# Editing a minibinder against a Paracoccus cyclic nucleotide-binding protein

The target is a cyclic nucleotide-binding domain-containing protein from Paracoccus.

Target sequence: MSHRLTELHRRIAGQSRLFAGLPAGMTDRLLDSAQVLRLARGQALFHQGDPATAIHIMAEGWVKLYRIAPNGAEAVVGVMTRGQSFGEPIALRRADYPVSAEASTASEVVALPAQAFAEPAASRFPEAASSILWRPSCTCKALASRSSS

Starting minibinder: SSLLERLLRYLEENYPAIALFAIRMLIDEGIKDPKEAIRKIIEFLQENIPEEAKKIIEFYEKIKAQ

Backbone model:
Amino acid sequence: MSHRLTELHRRIAGQSRLFAGLPAGMTDRLLDSAQVLRLARGQALFHQGDPATAIHIMAEGWVKLYRIAPNGAEAVVGVMTRGQSFGEPIALRRADYPVSAEASTASEVVALPAQAFAEPAASRFPEAASSILWRPSCTCKALASRSSS
Amino acid sequence: SSLLERLLRYLEENYPAIALFAIRMLIDEGIKDPKEAIRKIIEFLQENIPEEAKKIIEFYEKIKAQ
Repeated sequence: MSHRLTELHRRIAGQSRLFAGLPAGMTDRLLDSAQVLRLARGQALFHQGDPATAIHIMAEGWVKLYRIAPNGAEAVVGVMTRGQSFGEPIALRRADYPVSAEASTASEVVALPAQAFAEPAASRFPEAASSILWRPSCTCKALASRSSS
Repeated sequence: SSLLERLLRYLEENYPAIALFAIRMLIDEGIKDPKEAIRKIIEFLQENIPEEAKKIIEFYEKIKAQ
């Protein structure tokens, strides 16, 4: 059942490196908009090409990130577990997930809507209009190499 | 790599959500000049997270002096 975070979910997610440096009040507001998704082993969280609308933080279990090669083989890109986050840059708007995510074990995942980053910034953090694909490190390159991005 | 690129990489590595907010701001405001981008990022940090802004500005001043 996907719904409200328990206190344990909030504690685990709130300690994620994603929120490093944020005041507790900002972190809490972001987490107020989140929900927990429970996945059985083998259940997909999202598929490569799906519109990216959420940033995810592992609360329990293991999720693998992979992409399908042209020959149909899986290429595992990473494996995520408790406290790790993923999908940050691509969830801002109009980006598609570049990989698929599937639970390797029974898992609990905090889903933070990308819109939550716009809400705290309605007066201070303007909503981004362009897509930012991938991890934060990829965003740095894209911005530096393009005058408009 | 430029000062802007180094600042953003530092933010992404150490303050991922803050980096997301900052990048979103630069894109939405159409800021293309690297010096203007740095100024806006520093203003944003000082307004919203003044405690952590001190550490980030220290890093920036250090790399600027190199």

The structures here are computed, and every effect on binding is a prediction drawn from them, not a measurement.

## The binder's second helix and its neighbors

The first variant makes two edits to the binder, E13D and I18K. E13, in helix 1, forms a backbone hydrogen bond with target R17, while I18, in helix 2, rests on target G21 and L22. Predicted binding is sharply reduced, and the model cannot place the binder reliably. A charged lysine probably suits that nonpolar stretch of loop poorly, though E13D may contribute. The starting design remains the current lead.

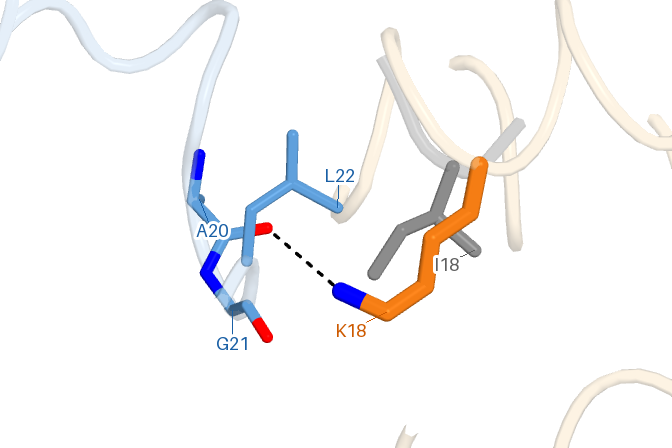
I18K with target A20, G21 and L22, showing the old side chain in gray, the new one in orange and the target in blue. The close-ups each come from a single predicted structure, whose polar contacts are dashed; a bond that most other predictions lack is treated as absent in the text.

I23M changes a helix 2 residue that has no consistent contact with the target. This variant is predicted to bind better and becomes the current lead. The binder shifts on the target, but M23 finds no stable partner either, so the contacts do not explain the gain.

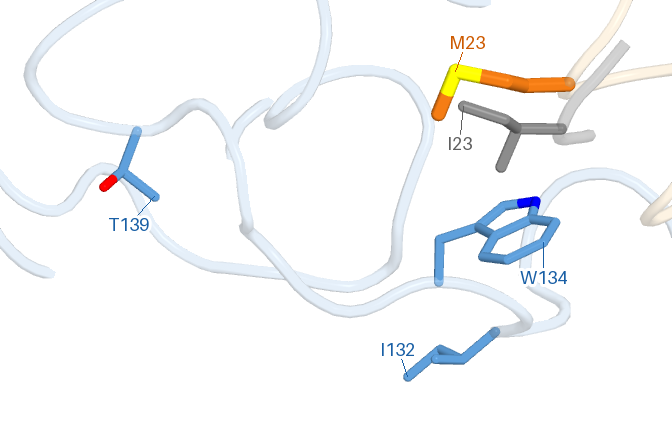
I23M with target I132, W134 and T139.

Next come F21I and R24N, both in helix 2. F21 lies against target M26, L30 and F117, and R24 against target A118. Predicted binding is essentially unchanged, and neither edit is kept. In a shifted pose, I21 reaches only F117, while N24 stays on A118 and adds a hydrogen bond to target R94. The new bond may offset the lost packing.

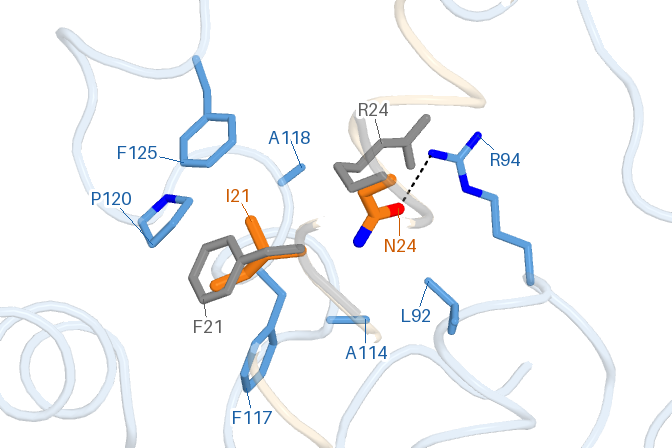
F21I and R24N with target L92, R94, F117 and A118.

Another variant combines E5D, M23W and R24V. In the current lead, E5 and M23 have no regular partners, and R24 touches target A118. Computed binding goes down, so the edits are dropped. The pose shifts, with W23 meeting target I132 and V24 meeting target L92, F117 and A118, while D5 stays free. The added contacts do not account for the loss, although the bulky tryptophan could be seating the helix less well.

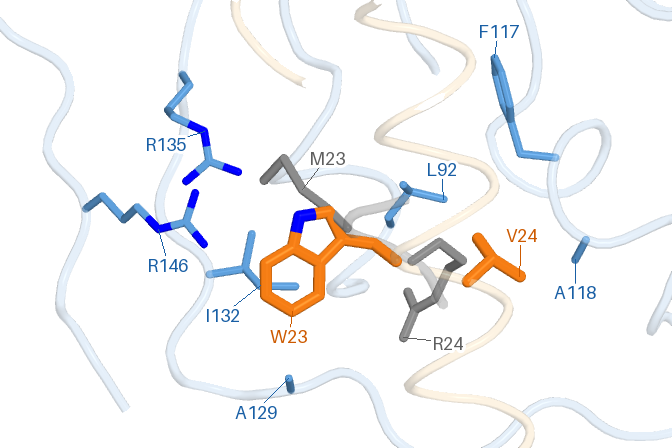
M23W and R24V with target L92, F117, A118 and I132.

## The surrounding helices

L4F and E12I in helix 1 are paired with F44T in helix 3. None of the original residues holds a lasting contact with the target. The variant is much less likely to bind, by the model, and has no dependable pose. Lost contacts cannot explain this. One possibility is that L4 or F44 supports the binder's own fold.

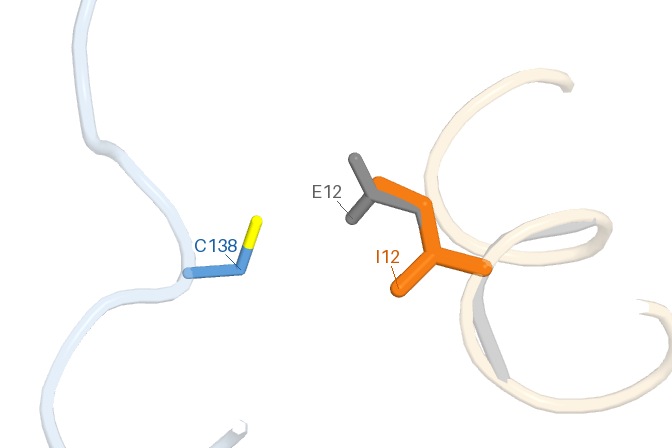
E12I with target C138.

The next edits are L8F, I27E and K35E, one in each of the first three helices. I27 only grazes target L92, and L8 and K35 have no steady partners. Predicted binding is improved, and all three edits pass into the current lead.

E27 forms a salt bridge with target R94, while F8 and E35 remain out of contact. As the pose shifts, binder E12 gains packing on target L92 and a salt bridge with target R93, and binder Y15 settles on target A20. Pairing two glutamates with neighboring arginines is a plausible source of the gain, but no edit is tested alone.

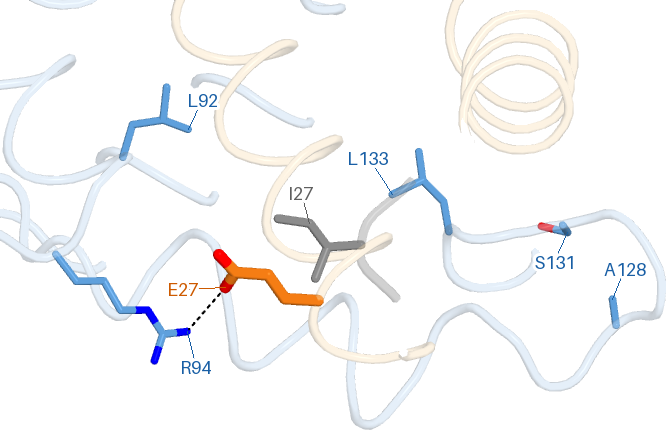
I27E with target L92 and R94.

## The face of helix 2 and the helix behind it

A17I, R24W and E47N are tried together. A17 makes a backbone-to-backbone hydrogen bond with target L18 and nestles among target L18, F19, L22 and F117. R24 now hydrogen bonds to the backbone of target A91 and lies against target R94, F117 and A118, with its positive charge close to that of R94. E47, in helix 3, has no regular partner. Computed binding goes down steeply, and no reliable pose emerges. A branched isoleucine may crowd the space around A17, though the tryptophan could also be too large.

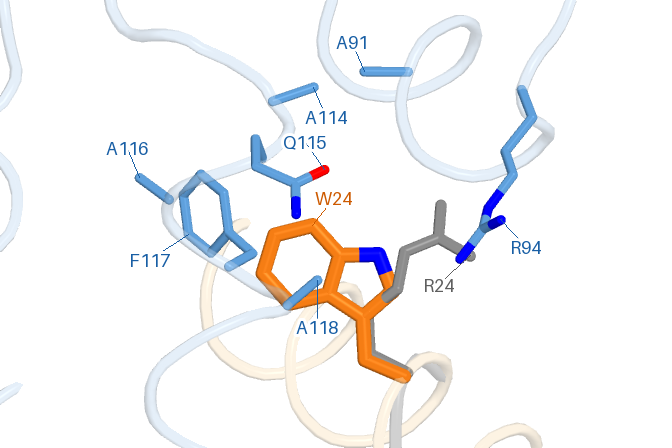
R24W with target A91, R94, F117 and A118.

F21W comes with E47R. F21 now covers target L22, M26, L30 and F117, while E47 is free. The pair is predicted to diminish binding greatly. W21 retains only M26 and F117, and R47 just brushes target R124. In the shifted pose, binder E52 picks up target P23, but E12 loses target L92 and R93, and Y15 loses target A20. The larger ring may push the binder out of position, though the charge reversal at 47 is another candidate.

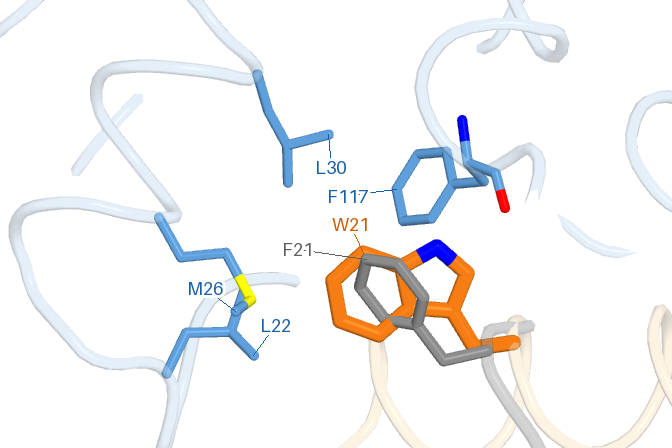
F21W with target L22, M26, L30 and F117.

L20H is combined with E47D. L20 sits against target A91, L92 and F117, and E47 touches nothing consistently. This variant is predicted to bind far worse. It adopts a different pose, in which H20 meets L92 and F117 but not A91, and D47 has no partner. A polar ring is probably a poor substitute for leucine on this hydrophobic patch.

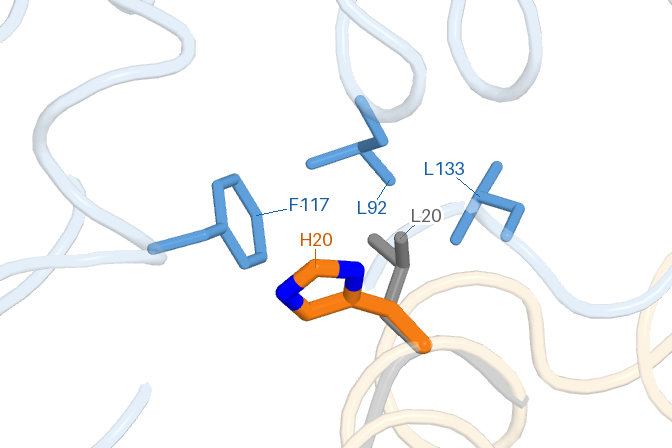
L20H with target L92, F117 and L133.

F44H alone changes a helix 3 residue with no stable target contact. Predicted binding is heavily reduced, and the binder has no trustworthy placement. As with the earlier threonine, a more polar residue replaces the phenylalanine. Both results fit the idea that F44 helps hold the binder's helices together.

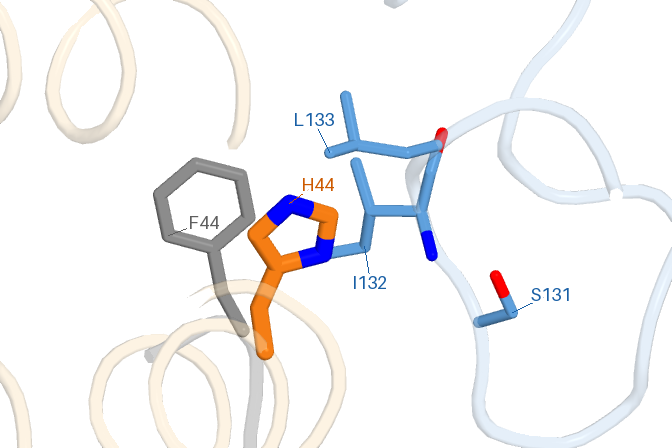
F44H with target S131, I132 and L133.

The following variant carries A17E and M23L. A17 is enclosed by target L18, F19, L22 and F117, and in the current lead M23 leans on target L92. The model rates it far less likely to bind and cannot settle on a pose. Burying a glutamate among nonpolar side chains is the more obvious liability, but the leucine's effect cannot be separated from it.

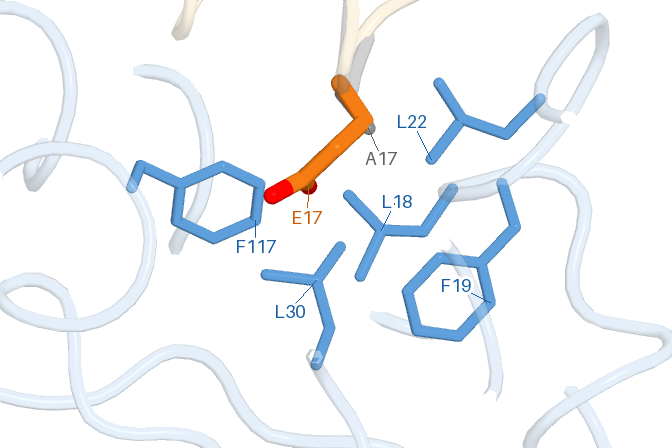
A17E with target L18, F19, L22 and F117.

## Around the target loop from L18 to P23

A17L, F21N and E52N alter three residues along this loop. A17 bonds to target L18, F21 spans target L22, M26, L30 and F117, and E52, in helix 4, touches target G21. Computed binding goes down a long way, with no convincing pose. Leucine may overfill the alanine's space, while asparagine at 21 gives up a broad hydrophobic surface.

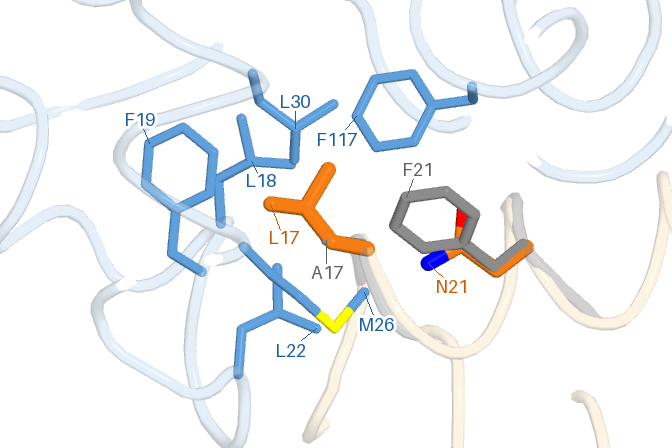
A17L and F21N with target L18, F19, L22, M26 and F117.

M23R is tried with I49L. M23 contacts target L92, and I49, in a binder loop, rests on target P23. The combination is predicted to bind much worse and cannot be placed with confidence. Arginine would bring positive charge near target R93 and R94, which may be unfavorable. The change of shape at 49 could matter too.

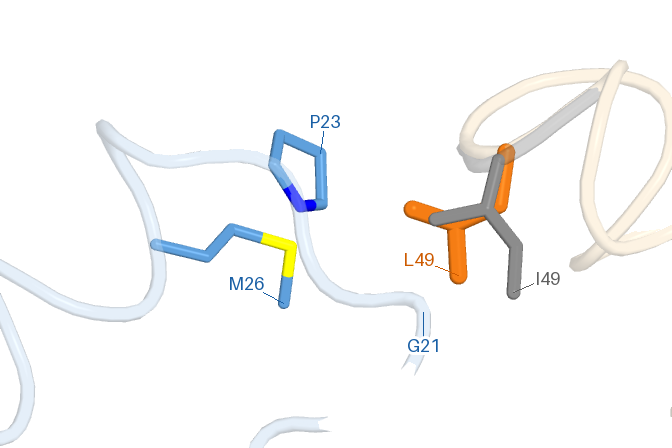
I49L with target G21, P23 and M26.

I18A and E52D shorten two side chains. I18 covers target G21 and L22, and E52 also meets G21. Predicted binding is greatly reduced, and the pose becomes uncertain. Together with the I18K variant, this suggests that position 18 needs a sizable nonpolar side chain, although neither edit there is isolated.

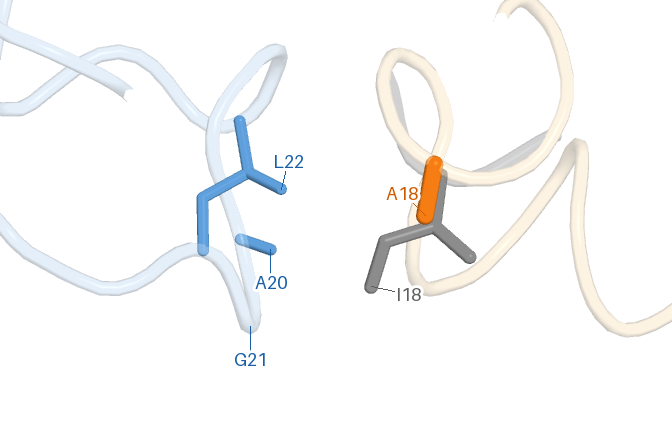
I18A with target A20, G21 and L22.

A17M is paired with F21I. Both original residues touch target L22 and F117, with A17 also bonded to target L18 and F21 reaching target M26 and L30. These edits are predicted to diminish binding severely. The binder takes a different pose: M17 packs against target L18, F19, L22, L30 and F117 but loses the backbone hydrogen bond, and I21 only skims target L92. Since F21I was tolerated earlier, methionine is the likelier cause, perhaps by holding the two backbones apart.

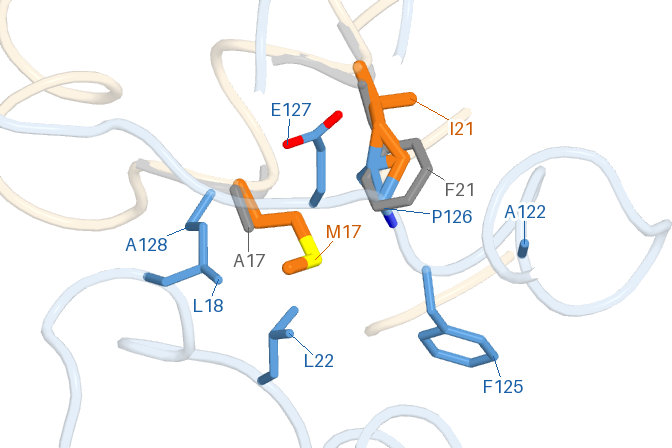
A17M and F21I with target L18, L22 and F125.

M23R returns, now with E52Y. The residues replaced lie on target L92 and G21, respectively. By the model, this variant is much less likely to bind, and it has no reliable pose. Two poor results with R23 cast suspicion on the arginine, though a bulky tyrosine might also crowd the target loop.

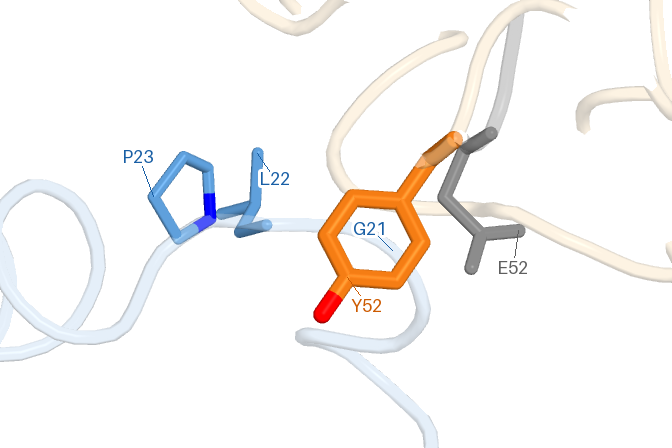
E52Y with target G21, L22 and P23.

## The patch around target F117 and the edge of the loop

L20R is a single edit to the leucine that contacts target A91, L92 and F117. Computed binding goes down sharply, and the model finds no firm placement. Here the loss belongs to one position. With the histidine result, it suggests that this patch needs a nonpolar partner.

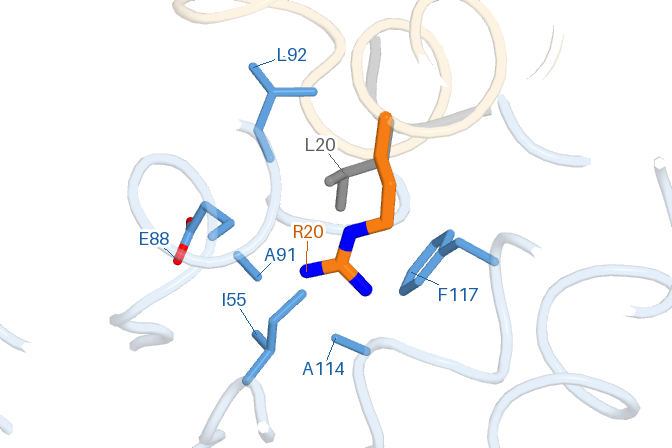
L20R with target I55, E88, A91, L92 and F117.

F21I is now combined with R24F. F21 packs against target L22, M26, L30 and F117. R24 bonds to the backbone of target A91 and touches target F117, A118 and the like-charged R94. The pair is predicted to boost binding, and this variant becomes the current lead.

The pose shifts, leaving I21 on L22 and F117, and F24 against target A114, F117 and A118. Binder L20 also reaches target I55. Phenylalanine probably suits this nonpolar helix surface while removing the repulsion from R94. Valine and tryptophan at 24 appeared in poorer variants with other edits, so hydrophobicity alone is no guarantee, and the smaller I21 may help F24 fit.

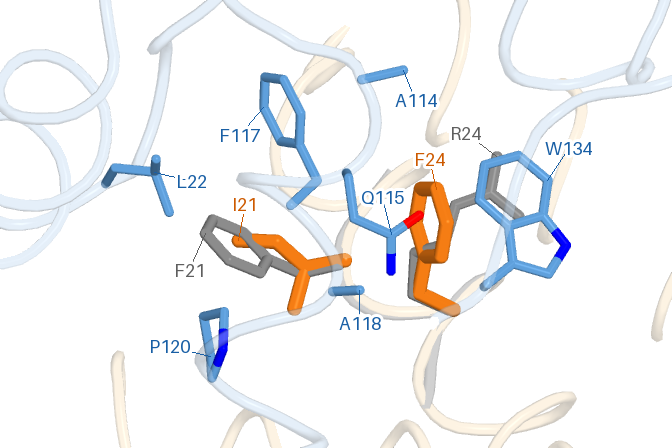
F21I and R24F with target L22, A114, F117 and A118.

E52T and K64R both fall in helix 4. E52 rests on target G21, while K64 has no consistent partner. Predicted binding is improved, and both edits join the current lead. T52 keeps the packing and adds a hydrogen bond to the backbone of G21, whereas R64 stays out of contact. The short hydroxyl-bearing side chain is the likelier contributor, though it is not tested alone.

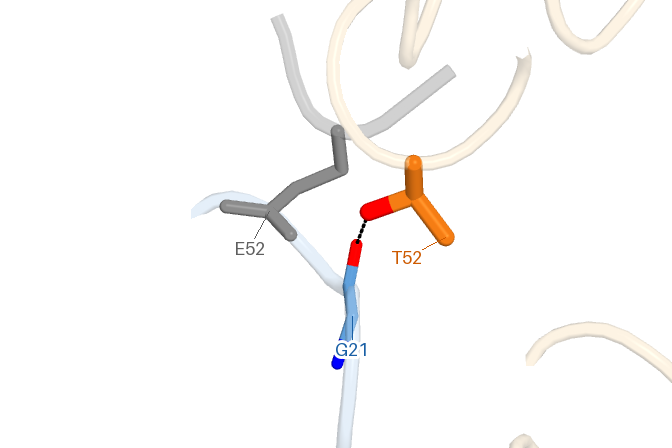
E52T with target G21.

## The interface as a whole

The best design overall carries L8F, F21I, I23M, R24F, I27E, K35E, E52T and K64R. It is predicted to bind far better than the starting design, with a confidently modeled interface.

Final sequence: SSLLERLFRYLEENYPAIALIAMFMLEDEGIKDPEEAIRKIIEFLQENIPETAKKIIEFYEKIRAQ

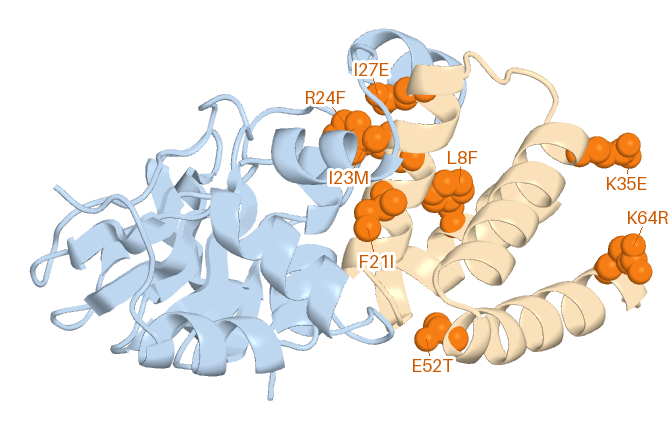
The final complex, with the target in pale blue, the binder in pale orange and the side chains that differ from the start as orange spheres.

The predictions favor a binder whose second helix presents a closely fitted nonpolar face. Position 17 appears to need a small residue that lets its backbone bond to target L18, since every variant with a larger one is predicted to bind far worse. Binder I18 covers target G21 and L22, and L20 lies among target I55, A91, L92 and F117. I21 and F24 flank target F117, while M23 rests on target L92.

At the edges, the model favors acidic residues at binder positions 12 and 27, facing target R93 and R94. Along the target loop it favors Y15 on A20 and G21, I49 on P23, and threonine at 52 bonding to the backbone of G21.

The predictions argue against bulk at 17, charged or polar residues at 20, and polar replacements for F44, even though it makes no steady target contact. Less certainly, because other edits came with them, they also disfavor lysine or alanine at 18, arginine at 23, and tryptophan at 21, 23 or 24.